Editing a minibinder against an IclR family regulator

The target is an IclR family transcriptional regulator from Pasteurellaceae.

Target sequence: MTELKGTDNKATRRVLNVIRALKGYSLGGLSNTEIAERLHESPVNITRALAVLIDEGFAIKLDNGRFALSIQVLQIATAHSNECNSAIDRVHQLNQRIAAGALN

Starting binder sequence: SITREEWLALIKAAEAEGDSPANKKTVEQFKAALRLQDVAEKAKKEGLSEEEIIKKAEPEAGYFKDPEDLRDDVIDIINS

Folding the sequences together gives this model.
């Protein structure tokens, strides 16, 4: 099985690192300067990355002028969790049917 | 690309965060980014090539650590 390897794309990695930096700051957000400090990036580069995230609906600019992840990120994670729970439920239902038949 | 009005709003927001050295550096860099954008747009109007525009923009790009970031900015500006 051949593994997929990421290419060296600094701009793409920067966008993803901004997502990581915003973890836990969904209500108050972070300023451009705070994100730049955490990631050791220039504020201009962070602004470019934020613009991409906002255009794609993954980040928002809050009323206080700071930035936070949009609810779209939460919706993606919740959909995955729901899929896992459904699969677990189907396995449990199968096991219960198997067990019921074995008793008779 | 980021518009002139958006750059001005970013500068105003950075100034409102306070006068810390980090915030002052952010303001300076945003102002330099706006000057870079002005230089690139003017050079495009004058018919300069992509490489010529990058060279003209370099003096305003001291905030980039990687030359590819300057190139990406210039390409984004001139193709807006």
């Amino acid at each position: 099985m051949t593994e997929l390897k990421g290419t060296d794309n600094k701009a793409t990695r920067r966008v993803l690192n901004v997502i990581r930096a915003l973890k836990g700051y969904s209500l108050g957000g972070l300023s451009n300067t705070e994100i730049a400090e955490r990631l050791h990036e220039s504020p201009v580069n962070i602004t470019r990355a934020l613009a991409v995230l906002i255009d794609e609906g993954f980040a928002i600019k809050l009323d206080n002028g700071r930035f936070a992840l949009s609810i779209q990120v939460l919706q993606i994670a919740t959909a995955h969790s729901n899929e896992c729970n459904s699969a677990i439920d189907r396995v449990h239902q199968l096991n219960q049917r198997i067990a019921a038949g074995a008793l008779n | 690309s980021i518009t002139r009005e958006e750059w001005l709003a970013l500068i105003k927001a950075a100034e409102a965060e306070g006068d810390s050295p980090a915030n002052k550096k952010t303001v300076e860099q945003f102002k330099a980014a706006l000057r870079l954008q002005d230089v690139a747009e003017k050079a495009k109007k004058e018919g300069l090539s992509e490489e010529e525009i990058i060279k003209k923009a370099e003096p305003e790009a001291g905030y980039f650590k990687d030359p590819e970031d300057l190139r990406d900015d210039v390409i984004d500006i001139i193709n807006s």

All structures and changes in binding described here are predicted, not measured.

The first mutant of the binder is p.Ala33Arg + p.Asp69Asn. Ala33 rests against target Val44, while Asp69 forms a salt bridge with target Arg14 and a hydrogen bond to target Asn45. The predicted verdict is an impaired binder, so the starting design remains the parent sequence. Arg33 still meets Val44, but Asn69 only grazes its former partners. Losing the charge pair is a likely cost, although the edits are not separated.

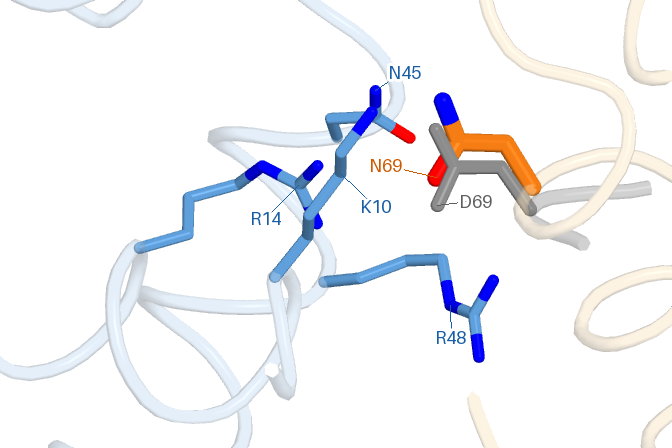
The p.Asp69Asn edit, with the old side chain in gray, the new one in orange, and target Lys10, Arg14, Asn45 and Arg48 in blue. In every panel, a dashed line is a polar contact in that particular model; the text follows the consensus of the predictions, so the two can differ.

Next, p.Phe64Met replaces a loop residue lying against target Asn45. Predicted affinity is about maintained, and the edit is not kept. Met64 makes no lasting contact, which suggests that the aromatic ring contributes little.

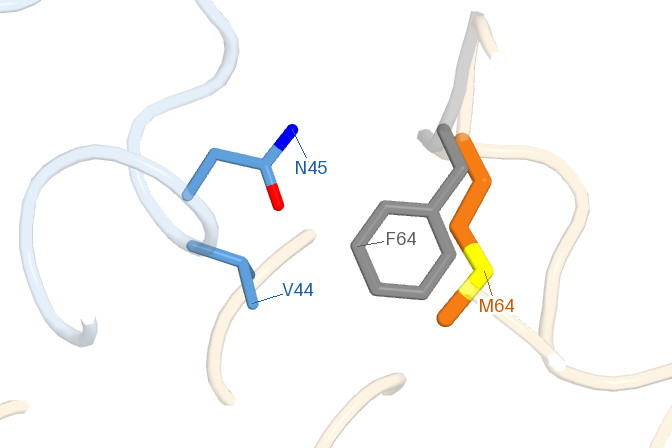
The p.Phe64Met edit beside target Val44 and Asn45.

In helix 1, p.Leu10Asn replaces a leucine touching target Thr47. With this edit included, the binder is expected to outbind the parent sequence, and it takes over that role. Asn10 only brushes target Thr47 and Lys61, so its contacts do not explain the gain.

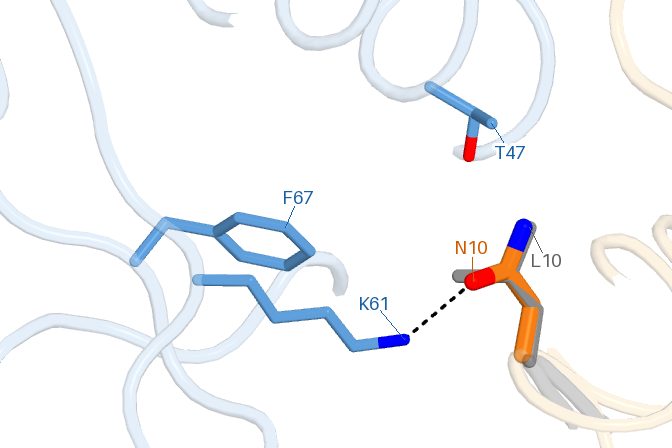
The p.Leu10Asn edit with target Thr47, Lys61 and Phe67.

The mutant p.Phe30Leu + p.Asp73Gln changes a helix 2 ring contacting target Asn32, Pro43 and Val44, and a helix 4 acid paired with target Arg48. Here the edits raise predicted binding, and both enter the parent sequence. Leu30 retains Pro43 and Val44, Gln73 lies along Arg48 without the salt bridge, and binder Asp72 gains a backbone hydrogen bond to that arginine. A smaller hydrophobic residue may let the helices settle better, but either edit could be responsible.

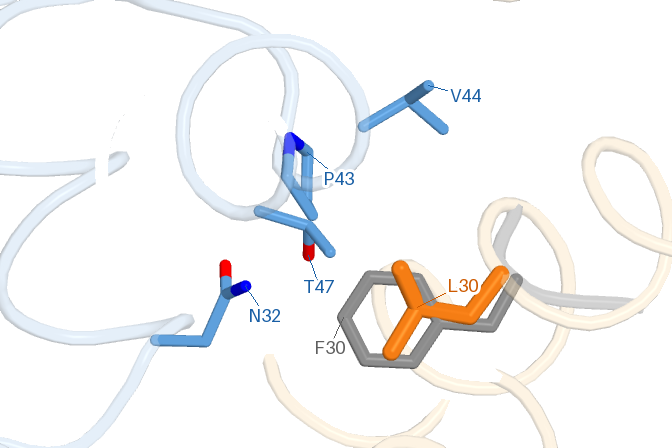
The p.Phe30Leu edit with target Asn32, Pro43, Val44 and Thr47.

Consider p.Ala9Gly + p.Glu17Arg, both in helix 1. Ala9 scarcely reaches target Lys61, whereas Glu17 touches target Ser31 and forms a salt bridge with target Arg66. Predicted affinity is severely compromised, and the pair is dropped. No reliable bound arrangement emerges. Glycine may loosen the helix and arginine may repel Arg66, but neither can be blamed alone.

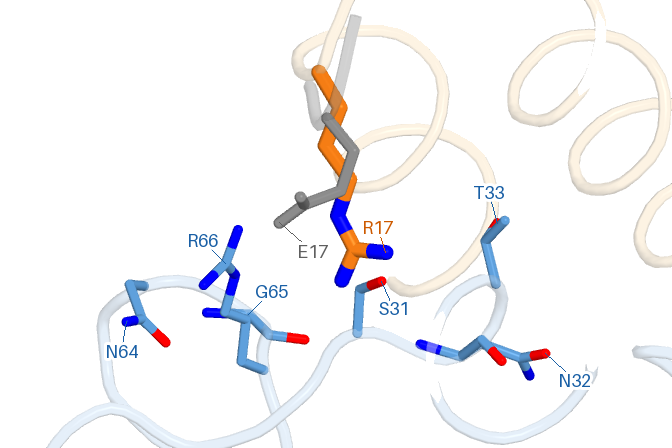
The p.Glu17Arg edit near target Ser31 and Arg66, with the mutant laid onto the earlier design's pose.

The edit p.Tyr63Phe removes the hydroxyl from a loop residue resting on target Val44. The computed verdict is a roughly equivalent binder, so tyrosine stays. Phe63 keeps the contact, which therefore probably depends on the ring and not the hydroxyl.

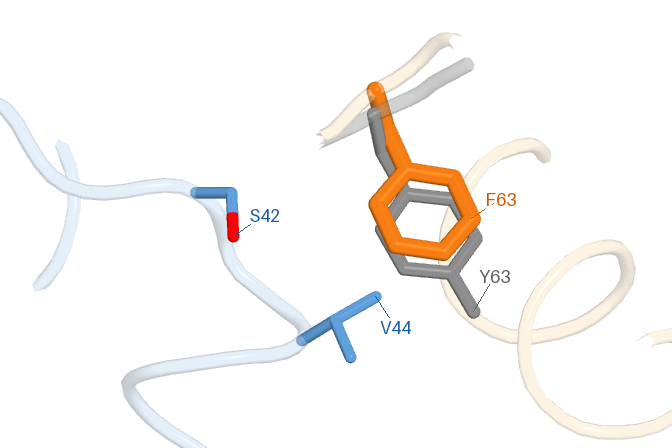
The p.Tyr63Phe edit beside target Ser42 and Val44.

Now take p.Asn10Glu + p.Glu17Arg. In the current parent sequence, Asn10 hydrogen bonds to target Lys61, and Glu17 pairs with target Arg66. Modelled affinity holds about level, and neither edit is kept. Glu10 forms a salt bridge with Lys61, while Arg17 trades Arg66 for hydrogen bonds to target Asn32 and Thr33. Arginine is thus tolerated at binder position 17 in this setting, perhaps because the new interactions offset the lost one.

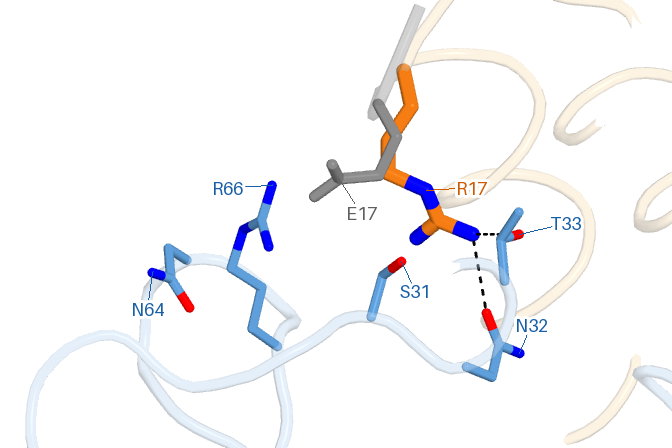
The p.Glu17Arg edit with target Ser31, Asn32, Thr33 and Arg66.

In p.Leu30Tyr + p.Glu68Asn, the original leucine sits against target Pro43 and Val44, and the glutamate has no stable partner. With these edits, the binder is expected to underperform the parent sequence, which stands. Tyr30 adds hydrogen bonds to target Asn32 and Thr47, but binder Asn10 loses its bond to target Lys61. The larger ring may disturb neighboring contacts, or the lost charge at binder position 68 may matter.

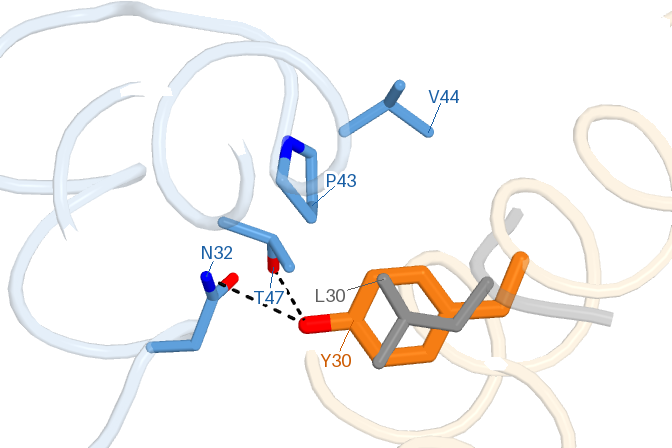
The p.Leu30Tyr edit with target Asn32, Pro43, Val44 and Thr47.

In helix 2, p.Asn23Ser + p.Gln29Glu changes an asparagine hydrogen bonded to target Thr33 and a glutamine touching target Pro43. This pair keeps predicted binding about steady and is not adopted. Both new side chains merely skim the target, and binder Glu17 exchanges its salt bridge to target Arg66 for a hydrogen bond to Thr33. These polar contacts appear replaceable.

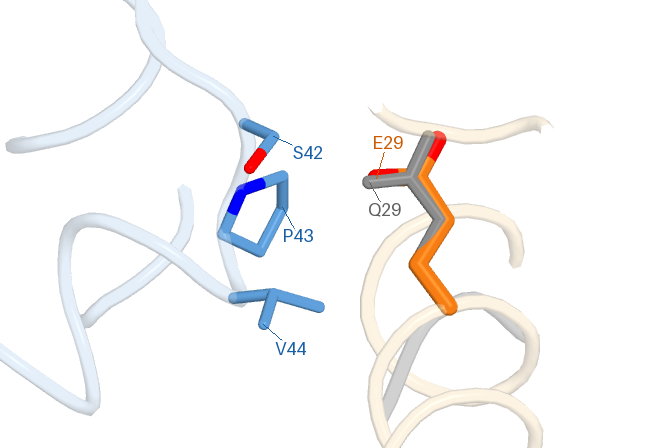
The p.Gln29Glu edit near target Ser42, Pro43 and Val44.

The edit p.Glu68Pro alters a helix 4 residue with no persistent target contact. Predicted affinity is compromised, so glutamate stays. Pro68 has no steady partner either, yet binder Phe64 leaves target Asn45, and binder Asp72 loses its backbone bond to target Arg48. Proline restricts the backbone and lacks an amide hydrogen, so it may displace its neighbors, though removing the charge could also contribute.

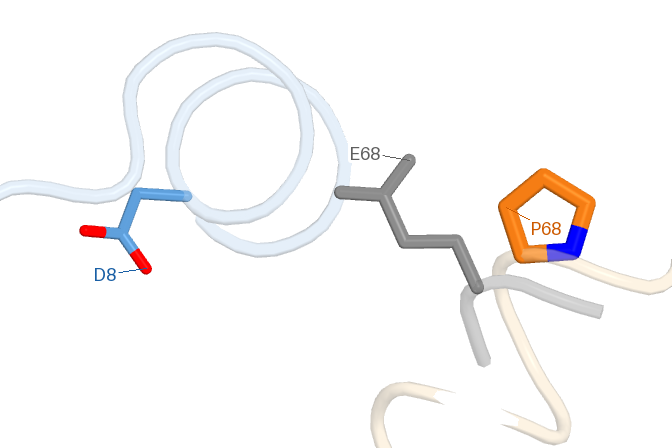
The p.Glu68Pro edit with target Asp8.

Next comes p.Thr26Ile + p.Leu30Phe. Thr26 hydrogen bonds to target Thr33 and touches target Pro43, while Leu30 contacts target Pro43 and Val44. The predicted verdict is a greatly impaired binder, and both edits are discarded. Phe30 keeps the leucine's partners, and Ile26 touches the threonine's but makes no hydrogen bond. The missing hydroxyl is a plausible cause, confounded here with the larger ring.

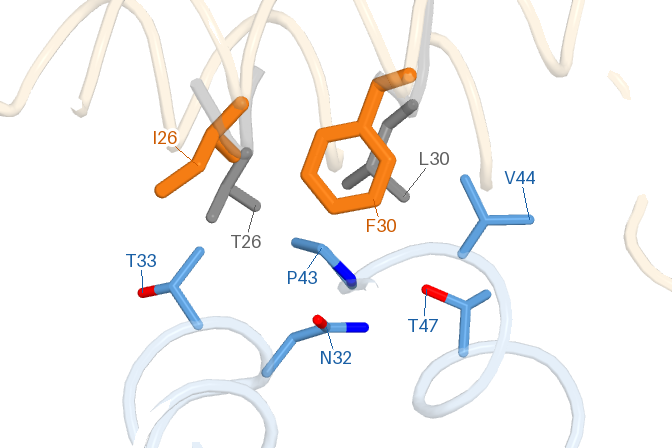
The p.Thr26Ile + p.Leu30Phe edits with target Thr33, Pro43 and Val44.

The mutant p.Asn10Leu + p.Tyr63Ser replaces the amide bonded to target Lys61 and the ring on target Val44. Computed affinity worsens sharply, and the parent sequence stands. Leu10 now meets target Phe67, while Ser63 holds no steady contact. Undoing the earlier gain at binder position 10 and withdrawing a ring from Val44 may both contribute.

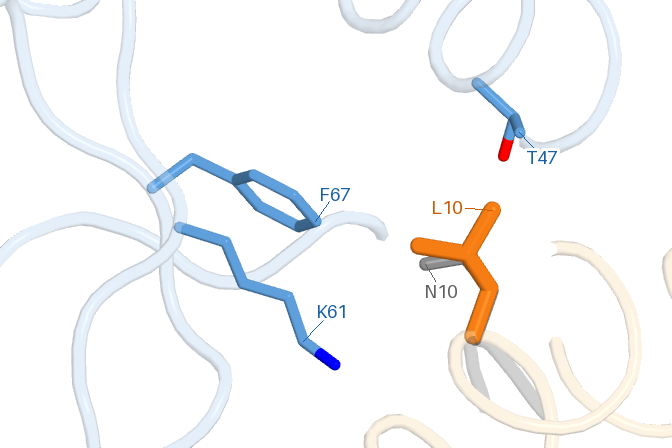
The p.Asn10Leu edit with target Thr47, Lys61 and Phe67.

In p.Ala13Ser + p.Phe64Gln, the original alanine of helix 1 lies against target Gly65, and the phenylalanine against target Val44 and Asn45. Carrying both edits, the binder is expected to outbind the parent sequence, and replaces it. Ser13 keeps Gly65 and adds a hydrogen bond to target Lys61. Gln64 hydrogen bonds to Asn45, while binder Asp69 gives up that partner and leans on target Lys10. Polar groups seem to suit these polar patches, though the credit cannot be divided.

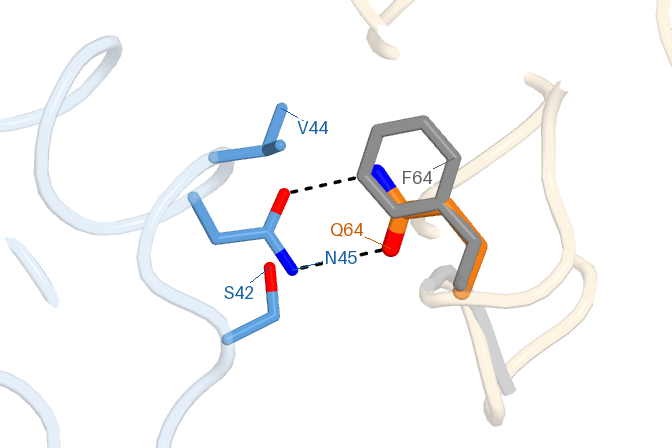
The p.Phe64Gln edit beside target Ser42, Val44 and Asn45.

On its own, p.Thr26Ile replaces the threonine that bonds to target Thr33 and touches target Pro43. Here the edit greatly lowers predicted binding and is rejected. Ile26 touches both residues without the hydrogen bond, and binder Asn10 and Ser13 lose their bonds to target Lys61. The edit is therefore costly even without Phe30, probably because the small hydroxyl-bearing side chain helps seat the binder.

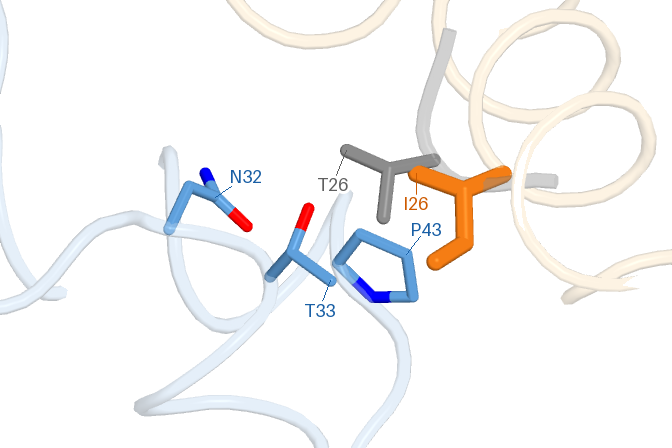
The p.Thr26Ile edit with target Asn32, Thr33 and Pro43.

Consider p.Trp7Leu + p.Asp69Tyr. Trp7 in helix 1 covers target Thr47, and Asp69 now forms salt bridges with target Lys10 and Arg14. Modelled affinity is severely compromised, and neither edit is kept. The binder shifts on the target, Leu7 finds no stable partner, and Tyr69 hydrogen bonds to target Ser42. Loss of the broad indole surface, the negative charge or both could explain this.

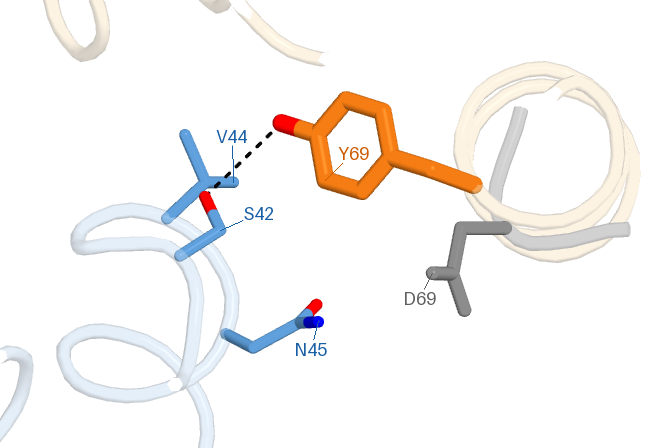
The p.Asp69Tyr edit near target Ser42, Val44 and Asn45, with the old binder laid onto the new pose.

The mutant p.Asn10Pro + p.Ala22Leu changes the asparagine bonded to target Lys61 and an alanine just within reach of target Thr33 and Glu37. The predicted verdict is an impaired binder, which is set aside. Leu22 settles against Glu37, but neither Pro10 nor binder Ser13 bonds to Lys61. Proline within helix 1 probably distorts this part of the interface.

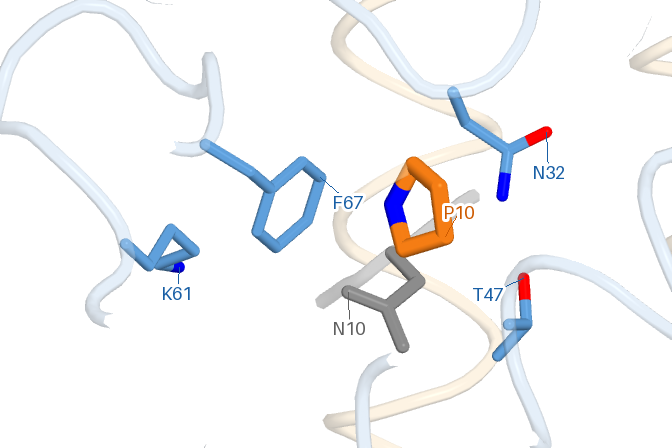
The p.Asn10Pro edit with target Asn32, Thr47, Lys61 and Phe67.

The edit p.Asp76Glu lengthens a helix 4 acid paired with target Arg48. Predicted affinity is essentially maintained, and aspartate stays. Glu76 preserves the salt bridge, although binder Asp72 loses its backbone bond to Arg48. This charge pair seems to tolerate either length.

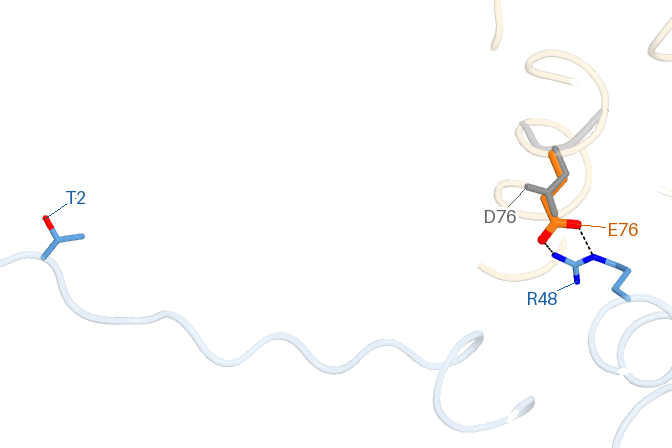
The p.Asp76Glu edit with target Thr2 and Arg48.

In p.Glu17Asn + p.Ala33Glu, the original glutamate engages target Ser31 and Arg66, and the alanine touches target Val44. With these edits, the binder is expected to fall far short of the parent sequence, which is retained. The binding arrangement moves, Asn17 hardly reaches the target, and Glu33 remains against Val44. Shorter reach at binder position 17 and a charge beside a hydrophobic valine are both plausible costs.

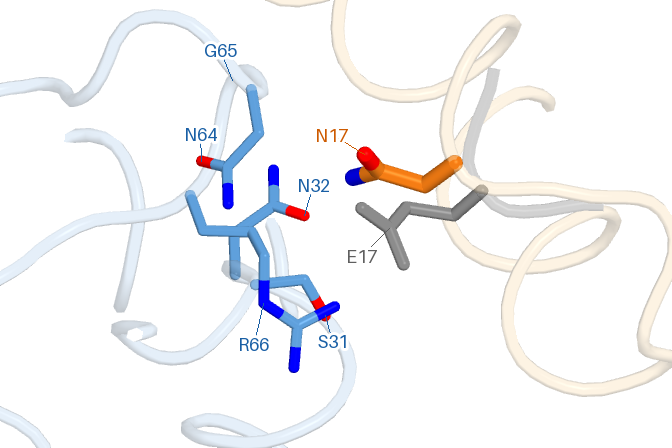
The p.Glu17Asn edit with target Ser31, Asn64, Gly65 and Arg66.

Now take p.Asp69Leu + p.Gln73Ser. Asp69 pairs with target Lys10 and Arg14, and Gln73 lies along target Arg48. Here the edits greatly lower predicted binding and are dropped. Both new residues make only glancing contact, and binder Asp72 and Asp76 lose their bonds to Arg48. Helix 4 appears to lose its hold on the target's basic residues, though each edit's share is unknown.

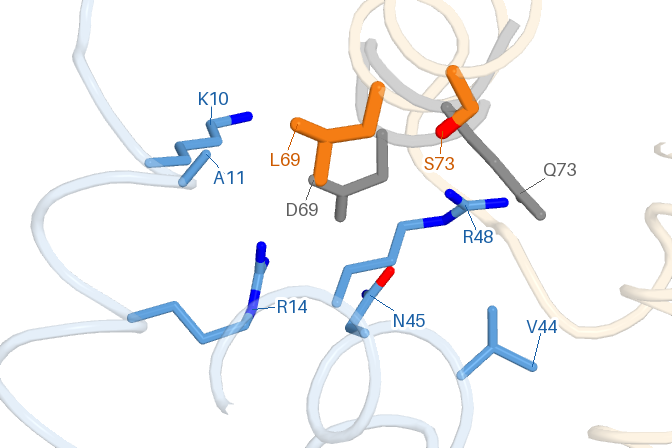
The p.Asp69Leu + p.Gln73Ser edits with target Lys10, Arg14, Asn45 and Arg48.

The best design overall carries p.Leu10Asn + p.Ala13Ser + p.Phe30Leu + p.Phe64Gln + p.Asp73Gln. It is predicted to bind far better than the starting design, and its interface is modelled with confidence.

Final binder sequence: SITREEWLANIKSAEAEGDSPANKKTVEQLKAALRLQDVAEKAKKEGLSEEEIIKKAEPEAGYQKDPEDLRDQVIDIINS

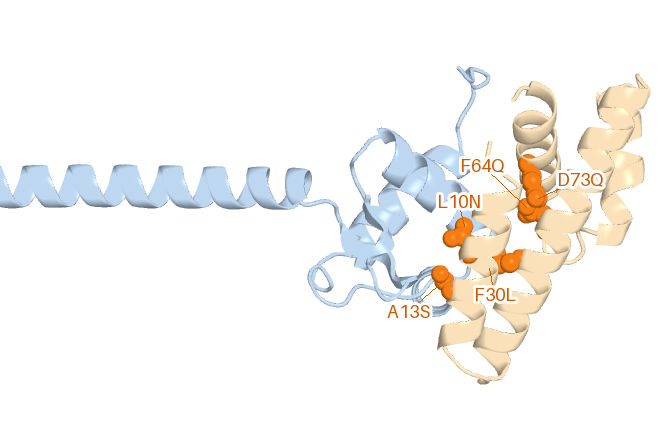
The whole final complex, with the target in pale blue, the binder in pale orange, and side chains that differ from the start as orange spheres.

The predictions favor a binder that combines a modest hydrophobic patch with well-placed polar groups. Binder Leu30, Ala33 and an aromatic ring at position 63 gather around target Val44, while binder Ile2 and Trp7 cover target Thr47. Binder Thr26, bonded to target Thr33, has the clearest support from a single edit. The favored binder also offers Asn10 and Ser13 to target Lys61, Gln64 to target Asn45, and a long polar side chain at position 17 near target Ser31. Along helix 4, it sets Asp69 against target Lys10 and Arg14, and Gln73 and an acid at position 76 against target Arg48.

The predictions disfavor isoleucine at binder position 26 and proline at 68. With less certainty, because those edits come in pairs, they also argue against removing the charge at 69, shrinking 7, 17 or 63, or placing glycine at 9, proline at 10, an aromatic ring at 30 or a charge at 33.